Researcher: The surface this nanobody covers on barley trypsin inhibitor CMe takes in a helix, the strand that follows it and neighbouring loops.

The target sequence is: FGDSCAPGDALPHNPLRACRTYVVSQICHQGPRLLTSDMKRRCCDELSAIPAYCRCEALRIIMQGVVTWQGAFEGAYFKDSPNCPRERQTSYAANLVTPQECNLGTIHGSAYCPELQPGYGVVL

The starting nanobody is: QVQLQESGGGLVQAGGSLRLSCTTSGFTSSTGAMSWFRQAPGEEREFVGAIRLSSGSADYADSVKGRFTISRDNAKNTFYLQMNSLKTEDTAVYYCAKLRTRGGLLFVYDVSYWGQGTQVTVSS

Modelled complex:
């Protein structure tokens, strides 16, 4: 039973395309800003259609990229530049599954997507 | 302690071939993948390809597919990048890297260890 949070299993192939566009537009100041609310709505719709326990992994796939067991390369569509560092894009994406942004949640309860936050596993 | 050391870089004419080596030591796990990345001046490090340690299967970025091949010599603890039909756009510092897996997926930008890099220059 292939219920893992992988493209072609619990996730569609190339998941969260609208979310990637929205994150880039918000953090990197690129793309048409007149469509921001529509882009966010589409992103939130994509996230809501994904099982709650897979939302963080789907966000990780679009930010870090994955090679599937079929050998397909999916995700990793961000650019890491001085004006738009990968860390800021990842942090912004991690907050999308909150009541404040998309009115969603993960199954964790205490942190939205902790493994996507800067300093994950570091004691402050 | 895991150590990765690249060698085999140099100057080569367009259309030519070059083989890079990555000698490994301190490996205690057969999980994850060995990977090659490259970085041109002013650019971010770019995924080139990876070979999974458990299966020996290799996957490549579209820009090098069909021209580059990753192989493994277990007896020498060495991984190779065979680069054929080189183009001036392939000029970069090439790094070998060890990647992590999560839930059986290979996350391309989740790097455990980096090598020091070796310069490849392709002249026209």
């Amino acid at each position: 039973f292939g219920d893992s949070c992988a493209p072609g299993d619990a996730l569609p192939h190339n998941p969260l395309r609208a979310c990637r566009t929205y994150v880039v537009s918000q953090i990197c100041h690129q793309g048409p800003r007149l469509l921001t609310s529509d882009m966010k709505r589409r992103c939130c719709d994509e996230l809501s259609a994904i099982p709650a326990y897979c939302r963080c992994e789907a966000l990780r796939i679009i930010m870090q990229g994955v090679v599937t067991w079929q050998g397909a390369f999916e995700g990793a569509y961000f650019k890491d530049s001085p004006n738009c560092p990968r860390e800021r894009q990842t942090s912004y994406a991690a907050n999308l599954v909150t009541p404040q942004e998309c009115n969603l949640g993960t199954i964790h309860g205490s942190a939205y997507c902790p493994e996507l936050q800067p300093g994950y596993g570091v004691v402050l | 302690q895991v150590q990765l050391q690249e060698s085999g870089g140099g100057l080569v004419q367009a259309g030519g071939s070059l083989r890079l080596s990555c000698t490994t030591s301190g490996f205690t796990s057969s999980t994850g993948a060995m990977s090659w990345f490259r970085q041109a001046p002013g650019e971010e490090r770019e995924f080139v390809g990876a070979i999974r340690l458990s299966s020996g299967s290799a996957d490549y970025a579209d820009s090098v597919k069909g021209r580059f091949t990753i192989s493994r010599d277990n007896a020498k603890n060495t991984f190779y990048l065979q680069m054929n039909s080189l183009k001036t756009e392939d000029t970069a510092v090439y790094y070998c890297a060890k990647l992590r897996t999560r839930g059986g997926l290979l996350f391309v930008y989740d790097v455990s260890y980096w090598g020091q890099g070796t310069q490849v220059t392709v002249s026209s």

How do they meet?

Modeller: All structures and outcomes here are computed predictions, with no experimental check. Numbering runs sequentially along each chain, rather than by an antibody scheme.

In the binder's CDR3, L106, V108 and Y109 form backbone-to-backbone hydrogen bonds with target V67, G65 and Q64, respectively. Binder L105 and F107 pack alongside, and R102 makes salt bridges to target E57 and E115. D59 in CDR2 rests on target V67 and G71, and framework E44 on target K79 and D80.

Researcher: Call the best design so far the reference. What does the binder substitution F107D do?

Modeller: It gives a poorer predicted binder. The phenylalanine lies against target E57, R60 and I61 in the helix and V66 in the strand, while the aspartate variant has no reliable pose. Losing the ring and putting a negative charge near target E57 may both hurt.

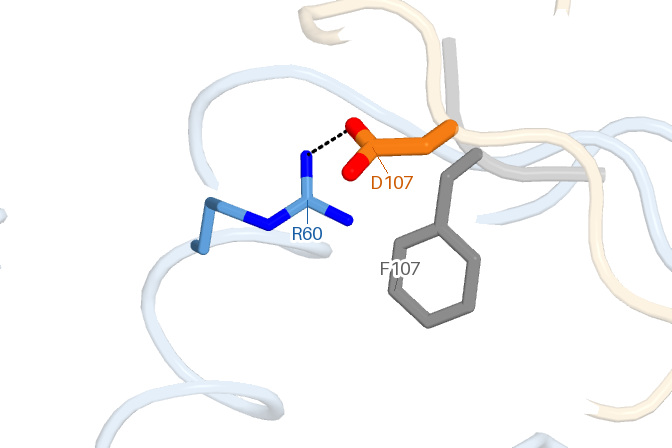
F107D is shown by target R60, with the old binder laid onto the new pose, the old side chain gray, the new one orange and target residues blue. These views use one predicted model apiece and draw its polar contacts as dashes; the text follows the consensus of the predictions, so the two can differ.

Researcher: What about L106W+Y109N?

Modeller: The pair makes a poorer predicted binder. In the reference, binder L106 packs against target V67, and Y109 against target Q64 and A76. The variant cannot be placed with confidence, and this trial cannot divide the blame.

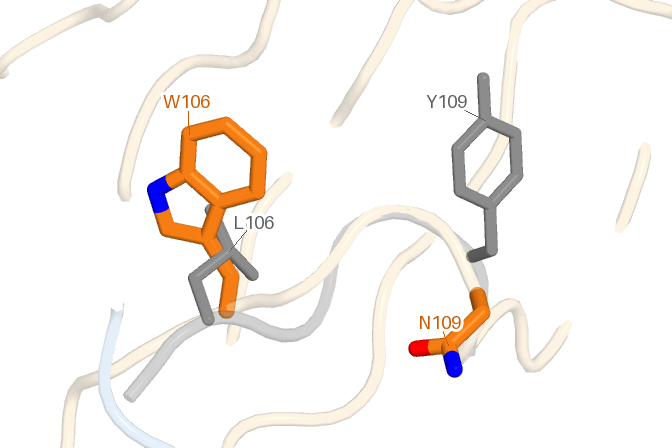
L106W+Y109N is shown with the old binder overlaid on the new pose and no target residue near enough to draw.

Researcher: And Y109N alone?

Modeller: That is also a poorer predicted binder, with an uncertain pose. Asparagine could in principle keep the backbone bond to target Q64, so the likelier loss is the tyrosine's packing against target Q64 and A76.

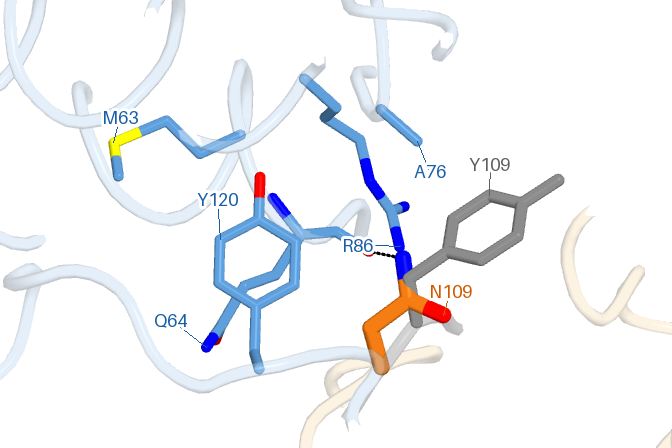
Y109N is shown with target M63, Q64, A76, R86 and Y120.

Researcher: How does S55G+F107Q fare?

Modeller: It is a better predicted binder and becomes the reference. Position 55, in CDR2, has no lasting target contact before or after. Q107 only grazes target E57, R60, G65 and V66, replacing the ring's closer packing. Elsewhere, binder F47 gains contact with target V67, and binder L105 with target T68. Neither substitution can be credited alone, and their own contacts do not explain the gain.

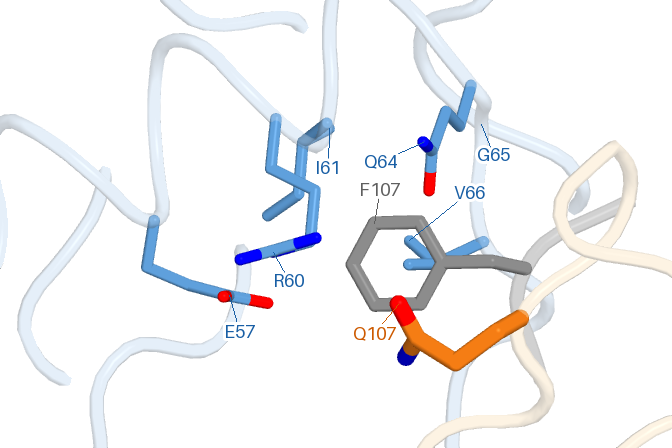
F107Q is shown among target E57, R60, I61, Q64, G65 and V66.

Researcher: What happens with G103V+V108I in CDR3?

Modeller: The result is a far poorer predicted binder. G103 just brushes target W69, while V108 bonds to the backbone of target G65 and fits against G65, V66 and F73. No dependable pose remains afterwards. Either larger side chain might crowd the interface, or the loop might need glycine's flexibility.

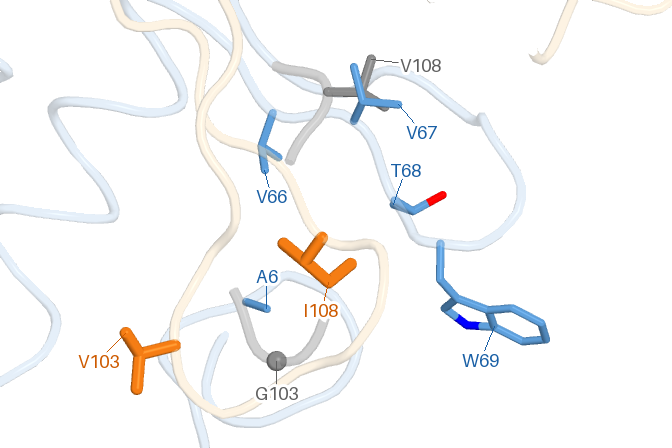
G103V+V108I is shown near target A6, V66, V67, T68 and W69, with the old binder overlaid on the new pose.

Researcher: And R52I+V108Y?

Modeller: Again, a far poorer predicted binder. R52 in CDR2 lightly touches target V67, T68 and W69, and binder V108 sits against target G65, V66 and F73. The new contacts are too uncertain to read. Both trials that enlarge position 108 go badly, which suggests limited room, though each includes another substitution.

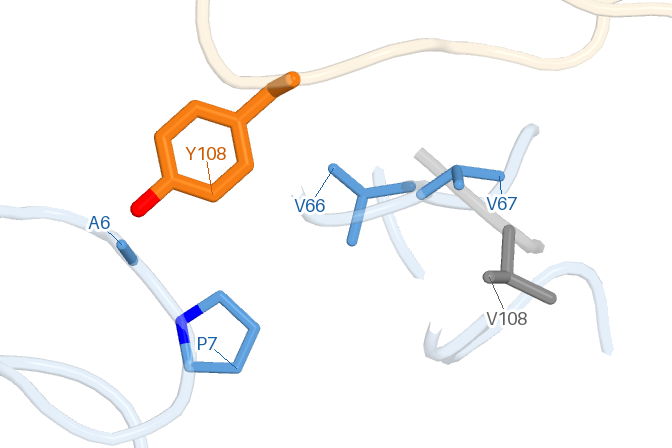
V108Y is shown near target A6, P7, V66 and V67, with the old binder overlaid on the new pose.

Researcher: What does V111P do?

Modeller: It yields a better predicted binder and is carried forward with S55G+F107Q. Neither valine nor proline at this CDR3 position keeps contact with the target, but binder R52 gains a hydrogen bond to the backbone of target V67. Proline restricts its own backbone, so it may steady a loop shape that suits the site.

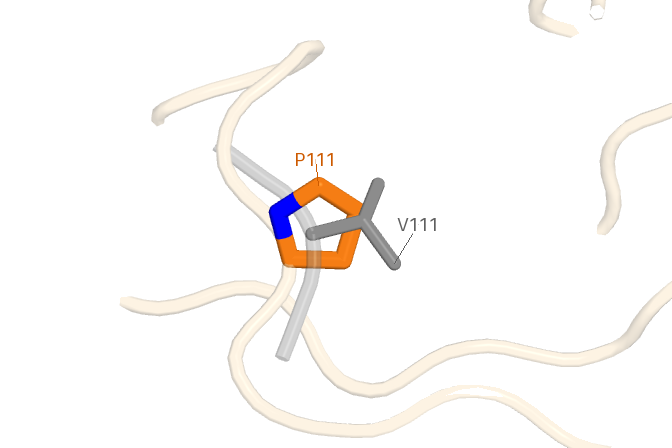
V111P is shown with no target residue near enough to draw.

Researcher: And next door, S112W?

Modeller: This one is a poorer predicted binder. Like the serine, the tryptophan finds no steady partner on the target. Binder E44 gains packing against target R86, but the contacts leave the decline unexplained.

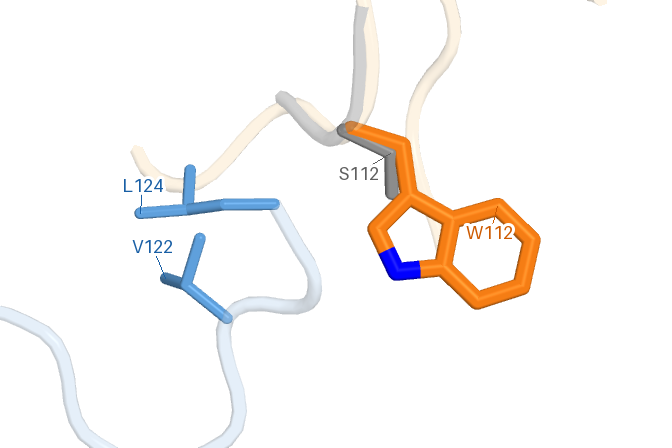
S112W is shown with target V122 and L124.

Researcher: How about T101L+Q107I?

Modeller: It is a comparable predicted binder, so the reference stays. CDR3 position 101 has no steady target contact either way. I107 packs against target Q64, replacing glutamine's light touches on target E57, R60, Q64, G65 and V66. Binder E44 gains packing with target R86 while binder D110 loses it with target Q64, so the changes may offset each other.

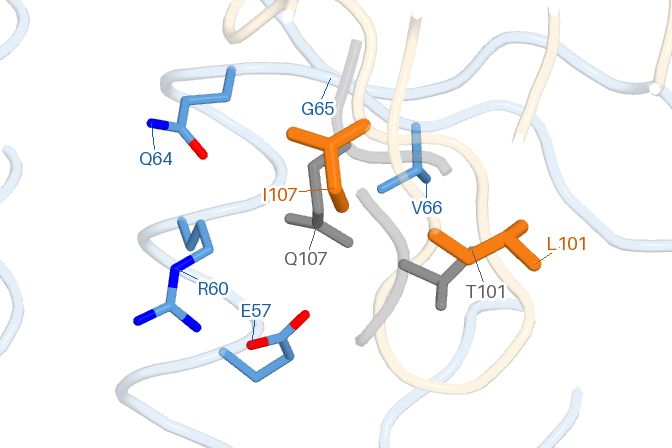
T101L+Q107I is shown with target E57, R60, Q64, G65 and V66.

Researcher: What comes of L105T?

Modeller: A far poorer predicted binder. Leucine spans target A6, in a loop, and V66 and T68, in the strand, whereas threonine reaches only V66. Binder R102 also loses its salt bridge to target E57, and binder D110 its contact with target Q64. The shorter, more polar side chain probably underfills this spot and unsettles the loop.

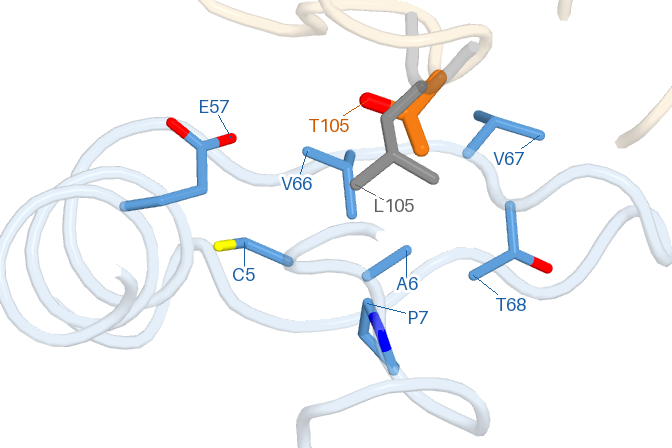
L105T is shown among target C5, A6, P7, E57, V66, V67 and T68.

Researcher: And Y109Q?

Modeller: The design becomes a far poorer predicted binder. Tyrosine's contacts with target Q64 and A76 give way to an uncertain pose. With asparagine and glutamine both falling short, a polar amide seems an inadequate substitute for the ring's broad packing surface.

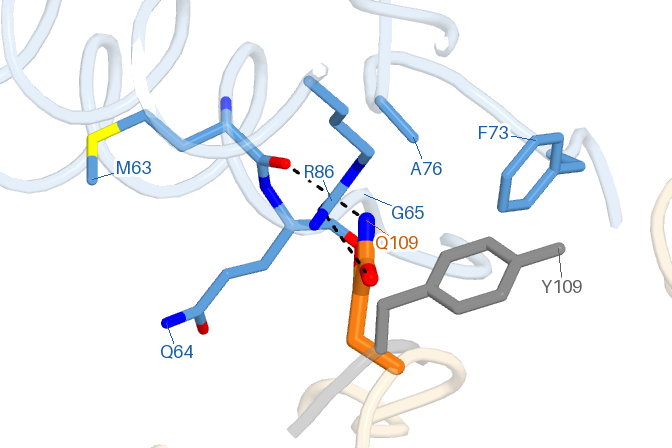
Y109Q is shown with target M63, Q64, G65, F73, A76 and R86.

Researcher: What does Q107I do by itself?

Modeller: It leaves an about equally good predicted binder and is not kept. Isoleucine again trades several glancing contacts for packing against target Q64. Binder R102 gains packing with target E57, and binder E44 with target R86, though E44 also nears the like charge of target E87. The matching outcomes suggest that T101L makes little difference.

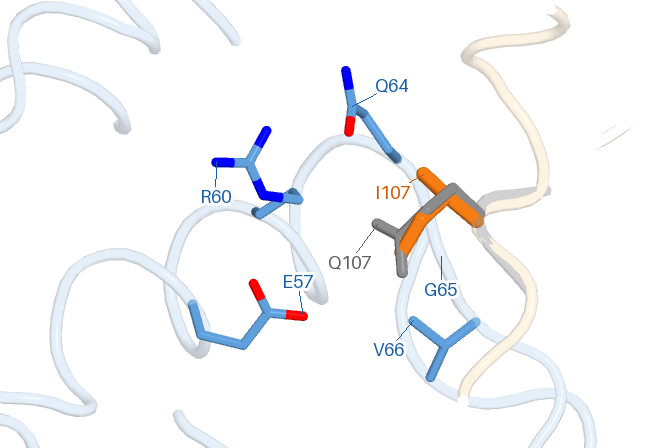
Q107I is shown with target E57, R60, Q64, G65 and V66.

Researcher: How does L105W fare?

Modeller: It is a far poorer predicted binder. Where leucine nestles against target A6, V66 and T68, tryptophan leaves no trustworthy pose. Taken with threonine, this suggests a space suited to a medium-sized hydrophobic side chain.

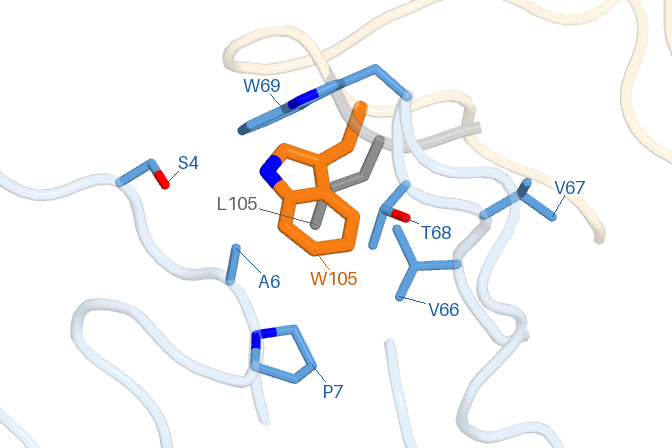
L105W is shown among target S4, A6, P7, V66, V67, T68 and W69.

Researcher: And Q107F?

Modeller: Restoring phenylalanine gives a better predicted binder, which becomes the reference. Glutamine's faint contacts are replaced by packing against target E57, R60, I61, Q64 and V66. Binder L105 also reaches target P7, although binder F47 loses target V67. Since isoleucine brings no gain, the ring's breadth probably matters more than hydrophobicity alone. This also hints that S55G drives the earlier improvement, though it is never tested alone.

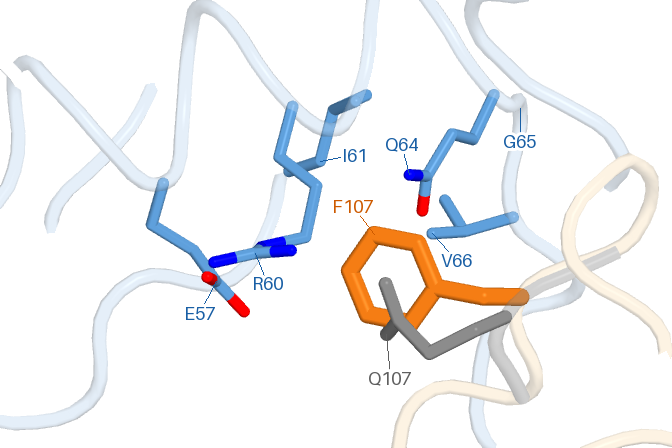
Q107F is shown among target E57, R60, I61, Q64, G65 and V66.

Researcher: Which design is best overall?

Modeller: The one carrying S55G+V111P, with F107 restored. It is a far better predicted binder than the start, with a confidently modelled interface, although neither changed residue makes steady target contact.

Its sequence is: QVQLQESGGGLVQAGGSLRLSCTTSGFTSSTGAMSWFRQAPGEEREFVGAIRLSGGSADYADSVKGRFTISRDNAKNTFYLQMNSLKTEDTAVYYCAKLRTRGGLLFVYDPSYWGQGTQVTVSS

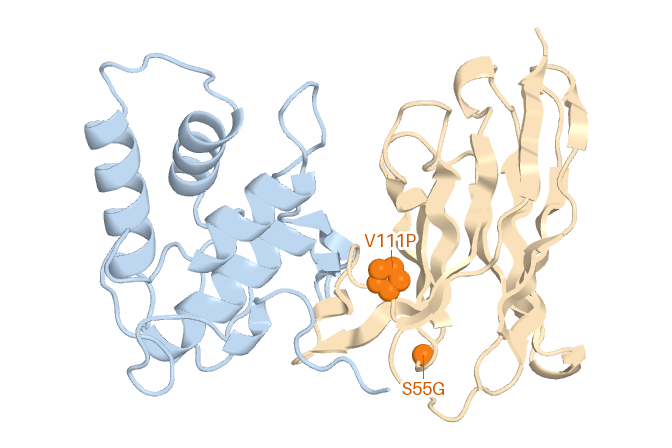
The whole final complex is shown with the target pale blue, the binder pale orange and the S55G+V111P positions as orange spheres.

Researcher: So what does this target want from a binder?

Modeller: The predictions favor a CDR3 whose backbone at 106, 108 and 109 pairs with target V67, G65 and Q64. Along it, they favor leucine at 105 between the target's loop and strand, phenylalanine at 107 against its helix, and tyrosine at 109 over target Q64 and A76. A compact valine at 108 seems preferred, on less direct evidence.

Around this core, binder R102 pairs with target E57 and E115, binder E44 pairs with target R86, and binder R52 bonds to the backbone of target V67 and T68. Proline at 111, and possibly glycine at 55, appear to help indirectly.

The predictions argue against aspartate at 107, amides at 109, threonine or tryptophan at 105, tryptophan at 112 and, tentatively, extra bulk at 108.